Stepwise redesign of a minibinder against Tli4

The target was a Tli4 family T6SS immunity protein from Pseudomonas aeruginosa.

Target sequence: MKRVLVGLALLGSSVNIWAGGLSNKHQECLGRMAFEVPEAVEWAVFPANAVGEISNAGGGGYEFSKRVAGTHERGSYDYDRMTFYVSDKVKKSEFHHASNYIKGTAEIYQDHLRENIKLDKKAISTLQKDKNKEKSIEQIEKGIAEMEAKIPLAQIYEHDLGIPDAHILGSKNIPFHVLLWRNQRVYYFKFSKPTENSAQRIKDLVARFRTRELYEVPNEPGICFPYGFIADDGKTAYELKNSLRFTRTPNVIFSLLTASPNDPWQTRPTSGLYDSDLRPGYDRQKWKKSALLDSLHIGKRL

Starting binder: MSDDKNKEIVKIVIELDKSDNPDENLDLILRMLKSLISKAAKEGHNFTFKLKEKKDGNKEKISVELRLK

Computed backbone of the complex, before any changes:
Amino acid sequence: MKRVLVGLALLGSSVNIWAGGLSNKHQECLGRMAFEVPEAVEWAVFPANAVGEISNAGGGGYEFSKRVAGTHERGSYDYDRMTFYVSDKVKKSEFHHASNYIKGTAEIYQDHLRENIKLDKKAISTLQKDKNKEKSIEQIEKGIAEMEAKIPLAQIYEHDLGIPDAHILGSKNIPFHVLLWRNQRVYYFKFSKPTENSAQRIKDLVARFRTRELYEVPNEPGICFPYGFIADDGKTAYELKNSLRFTRTPNVIFSLLTASPNDPWQTRPTSGLYDSDLRPGYDRQKWKKSALLDSLHIGKRL
Amino acid sequence: MSDDKNKEIVKIVIELDKSDNPDENLDLILRMLKSLISKAAKEGHNFTFKLKEKKDGNKEKISVELRLK
């Protein structure tokens, strides 16, 4: 009884961009849009067997629980100058592996630079026997100095912000990687660049983030994604793309892209989304010819 | 509520593998699209959408773009 009264008060007390209003057995959401689904669905997520390398995703690698040949849509989540990802359910060891992978990648890069410096110093020693090679030596010495300067810039640190089940990795030269382990999933957030690094921004993000179950549609302002929700003011820039399929009709796949008019990276024009179809192989005049109400249009790149 | 510059964009691409039951797939697609369009209409938003189809071997792709105003 008390929860019913509170639930009714919450529904009645806010201007809700989620305002679907109609109850349904199956509802879902992506971005700031909620919708009914006519049958049970499955979202594509970052696969459990690759979670250890989630920081290497590059906007690809989302899969359904059973692979469907010919799926070309990538999952991607851009929000407030961050890229983020959600995994399938995993063991906690994979969450720790994902953190160790990020640290290990930075160390391998530093070791690669050290090995190249060593090889270049050996090359100089050989070339010094030939007085006609002074110009080549100067060029190699410049390369050594450039590599020596890169090594300290590649140093990564783990930060403890008092957030349970979190790994936070970065430096003044490396954008923050934020890993959360919640409800047996890895949630991974990467800041766009090091100048965006802020402990307070991470704390604010984590405070606004919560997990959700399938078909759980929040009734407050925020962005919705598979198994998660980030509450906000309803105006923060985002671009979310993912695919769902119907578990009883798995040959039908919906790929959804929802976005604010403002680019979440602030690097593109404010109208950005329909222009993403102008990548190589796209012809704008071809779209115009077929863009009337009675025409079906297929042609997705990205 | 009168700020058109903040209107959200929705793009939908539908992929179909070739099927022995094309009418059943079409019904499912239309029910899903009806839900999405009905959401926009219930919120009093003006919207524009475009429909396109391209066949690619055994696959059909339907592209729908909604602009909430």

All structures and outcomes here are model predictions, and none was checked by experiment.

Step 1, N25E/E60T, scored about level with the starting design. Binder E25 kept the asparagine's packing against target V252 and added a hydrogen bond to target N251, while position 60 made no lasting contact either way. The extra bond brought no evident benefit, and the starting design remained the current lead.

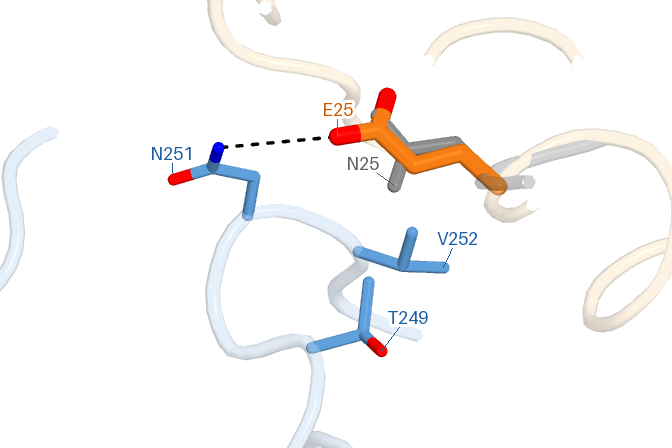
N25E near target T249, N251 and V252, with the old side chain gray, the new one orange and target residues blue. Only one of the repeated predictions is pictured each time, with dashes for its possible hydrogen bonds; the text goes by what most predictions agree on, which may be fewer bonds.

Step 2, K11E/L28E/E65L, was strongly disfavored by the calculation and dropped. No reliable complex emerged. Binder K11 had formed a salt bridge with target D277, and binder L28 had nestled against target P38, E39, F246, T249 and V252. Glutamates would bring negative charge near both acids and into a partly greasy patch, a plausible but unisolated cause.

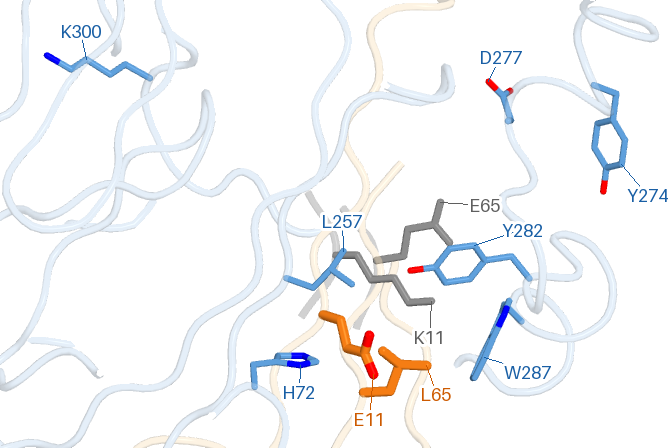
K11E and E65L with target L257, Y274, D277 and W287.

In step 3, F49Y/E53D made no appreciable difference and was set aside. Neither position on the binder's second strand had engaged the target steadily, and afterward Y49 only grazed target L293.

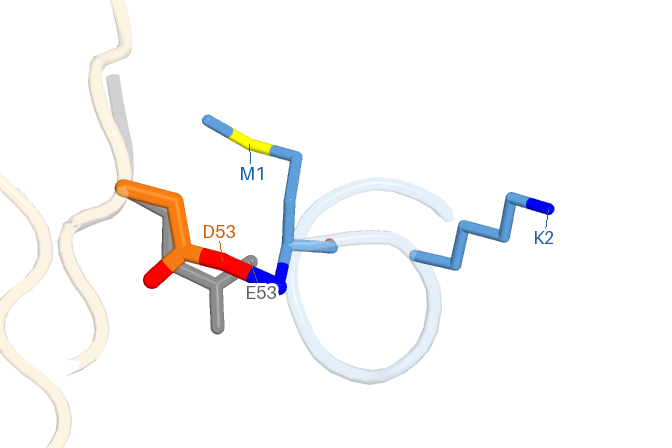
E53D with target M1 and K2.

Step 4, I14V/E43R, outperformed the starting design in silico and became the current lead. Binder V14 packed against target F254, as the isoleucine had. In the binder's helix, E43 had only brushed target W18, whereas R43 lay against target R32 and M33 and hydrogen-bonded to the R32 backbone. Arginine's long, polar-tipped side chain suits that double role, but the pose also moved, and neither replacement was tested alone.

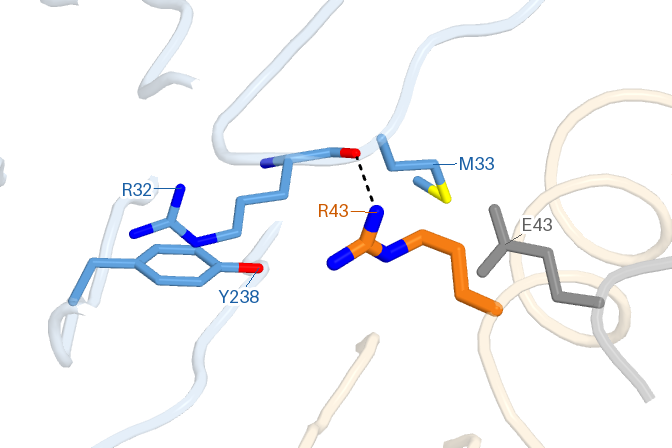
E43R with target R32, M33 and Y238.

Step 5, E8K/L28R/K55H, underperformed the current lead by a wide margin and was discarded. Binder K8 reached target M33, and H55 skimmed target S290. Binder R28 gained a salt bridge to target E39 and a hydrogen bond to T249, but sat near the like-charged R248. In the shifted pose, binder I12 lost target F254 and L256, and binder D17 lost its backbone bond to target N251. The new polar contacts apparently could not offset the disruption.

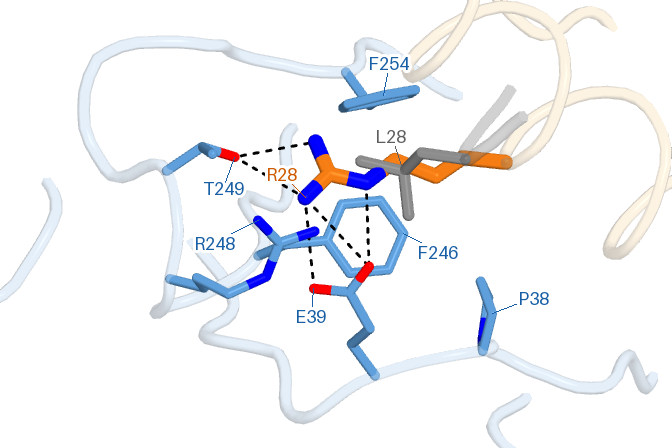
L28R with target P38, E39, F246, R248 and T249.

The calculation heavily disfavored step 6, K11I/L28F, which yielded no trustworthy pose and was not kept. Binder K11 had paired with target L257 through its backbone, which isoleucine could in principle also do. Phenylalanine preserved hydrophobicity at binder position 28 but may have been too bulky for the space by target P38 and F246.

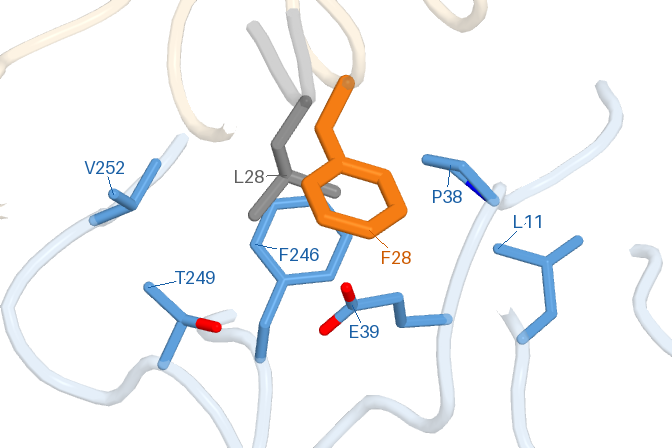
L28F with target P38, E39, F246, T249 and V252.

Step 7, L28F/L33T/R43N, also underperformed badly in silico and was rejected. The complex again could not be placed with confidence. Besides changing binder L28, it shortened L33, which had touched target F254, and R43, which had reached target R32 and M33. Any of these could have contributed, though the recurrence of L28F made it a suspect.

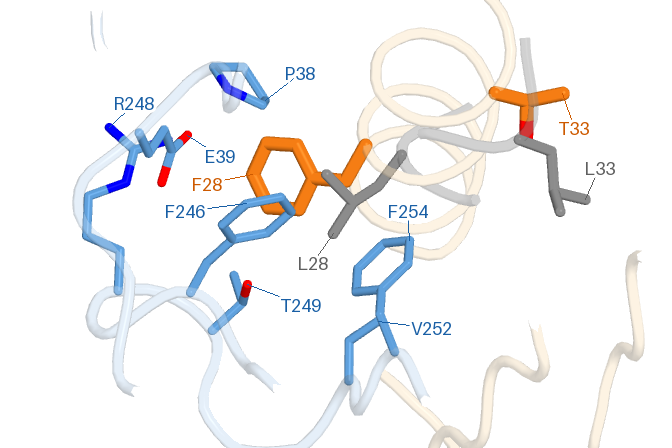
L28F and L33T with target P38, F246, V252 and F254.

Step 8, V10I/S63Y, roughly tied with the current lead, which stayed in place. Binder I10 added target T258 to the valine's contact with M33. Binder Y63 packed on target W287, where serine had only grazed L278. The larger side chains touched more surface without a predicted gain.

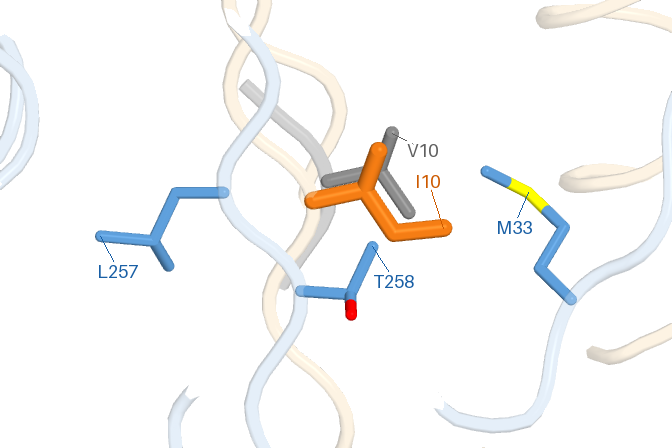
V10I with target M33, L257 and T258.

Step 9, R31L/S35N/K52F, was likewise neutral and went no further. Binder L31 kept target P38 and added I17 and W18, while N35 reproduced the serine's packing and backbone hydrogen bond at target E36. Binder F52 traded target L278 for R279, P280, Y282 and W287. This added nonpolar contact brought no net advantage.

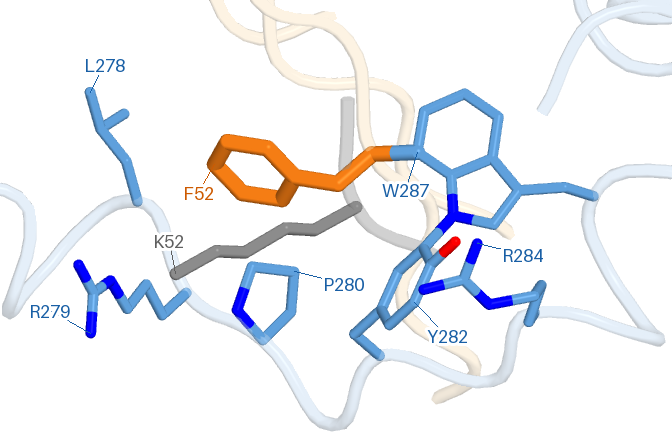
K52F with target L278, R279, P280, Y282 and W287.

For step 10, S35N/R43K, the result was essentially unchanged, and the current lead was retained. Binder N35 again preserved the interactions with target E36. Binder K43 lost the arginine's hold on target R32 and M33 at little apparent cost, which cautioned against crediting step 4 to those contacts alone.

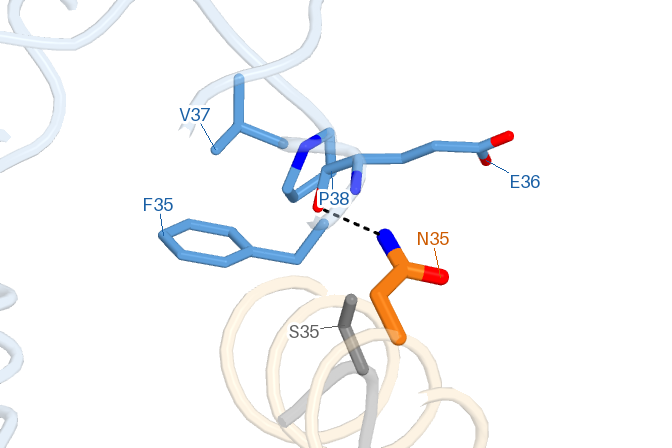
S35N with target F35, E36, V37 and P38.

Step 11, K11Q/L16W/S63Y, was favored by the calculation and carried forward as the current lead. Binder Q11 kept the backbone pairing with target L257, added packing on P269 and L273, and hydrogen-bonded to the L273 backbone. A neutral amide may suit this target loop by bonding to it without bringing a charge. Binder W16 lay on target V252 as leucine had, and Y63, replacing a marginal serine contact, found no steady partner. Q11 offered the clearest explanation, although the pose shifted and its effect was not isolated.

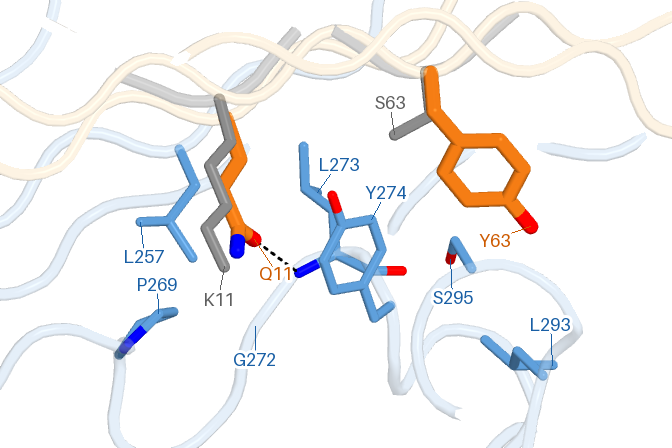
K11Q and S63Y with target L257, P269, L273 and L293.

Step 12, V13I/H45P, outperformed the current lead in silico by a large margin and replaced it. Binder I13 retained the valine's backbone pairing with target S255 and packing on L273, and its extra carbon extended the packing to D275. Binder position 45, in a loop, had no stable target contact before or after, though proline might have stiffened that loop. Elsewhere, binder K50 gained a salt bridge to target D277 and binder Q11 packed on target L257. These modest changes did not fully explain so large a gain.

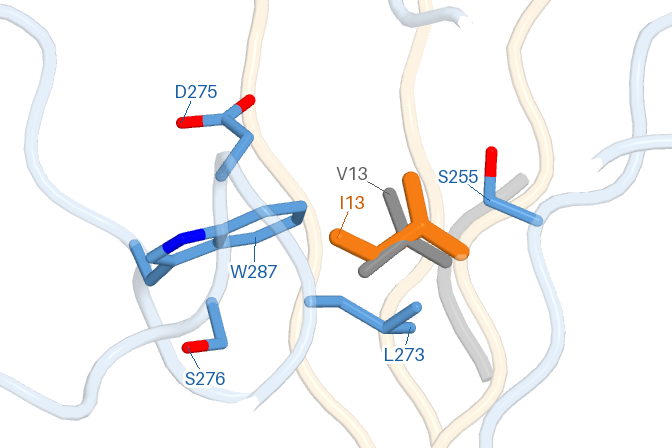
V13I with target S255, L273, D275 and W287.

Step 13, V10I/I12V/K39D, left the prediction about where it was and was not adopted. Binder I10 still touched target M33, and the smaller V12 still reached target F254 and L256. Binder position 39 exchanged target F35 for M33 and A34, with aspartate hydrogen-bonding to the A34 backbone. The conservative strand replacements appeared to be tolerated.

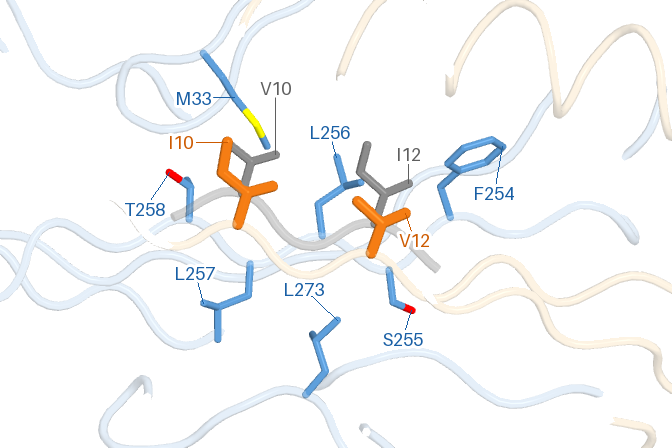
I12V and V10I with target M33, F254 and L256.

Step 14, L28I/S35A/Y63Q, was sharply disfavored by the calculation and abandoned. Binder I28 kept target E39 and F246 and gained V252, but lost P38 and T249. Binder A35 could not make the serine's hydrogen bond to the target E36 backbone. In the current lead, binder Y63 had packed on target S276, D277 and W287 and hydrogen-bonded to D277, whereas Q63 lay against target L292 instead. With the pose shifting too, no single loss could be blamed.

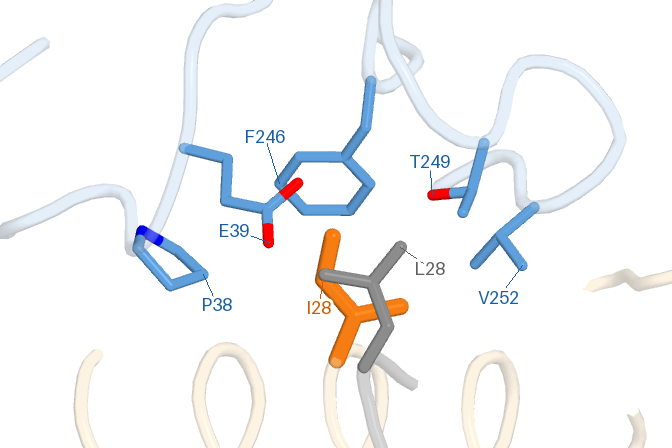
L28I with target P38, E39, F246, T249 and V252.

The best design overall came from step 12 and carried K11Q/V13I/I14V/L16W/E43R/H45P/S63Y. It far outperformed the starting design in silico, with a confidently predicted interface.

Final binder: MSDDKNKEIVQIIVEWDKSDNPDENLDLILRMLKSLISKAAKRGPNFTFKLKEKKDGNKEKIYVELRLK

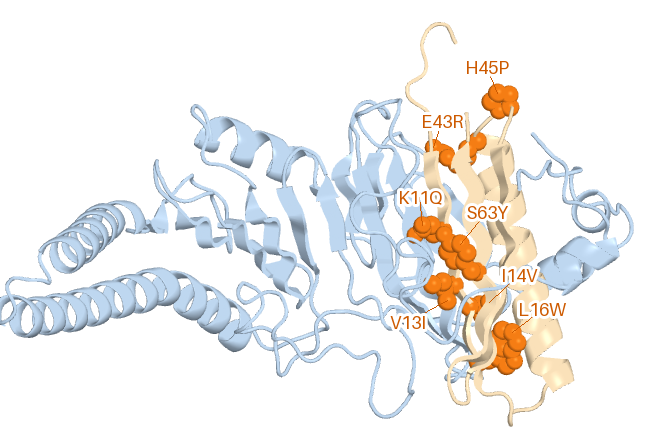
The whole final complex, with the target pale blue, the binder pale orange and side chains that differ from the start as orange spheres.

The predictions favored a binder whose first strand paired, through the backbones of residues 9, 11, 13 and 15, with target A259, L257, S255 and I253. On one face, aliphatic side chains at binder positions 10, 12 and 14 covered target M33, F254 and L256. On the other, binder Q11 and I13 met the target loop around L273, each having arrived within a favored combination.

In the binder's helix, the favored designs kept hydrophobic L28, M32, L33 and L36 over the patch including target F35, P38, F246 and F254, with a hydrogen-bond donor, serine or asparagine, at position 35 for the target E36 backbone. In the best design, the binder's other strands paired with target K288 and S290, offered lysines to the acidic target D275, D277 and D283, and set Y63 against target W287.

The predictions argued most consistently against replacing binder L28. Every variant with a charged, aromatic or beta-branched residue there fared far worse, although each carried other replacements. Glutamate or isoleucine at binder position 11 and alanine at 35 also appeared only in disfavored combinations, and extra contact around binder positions 10, 25, 31 and 52 brought no predicted gain.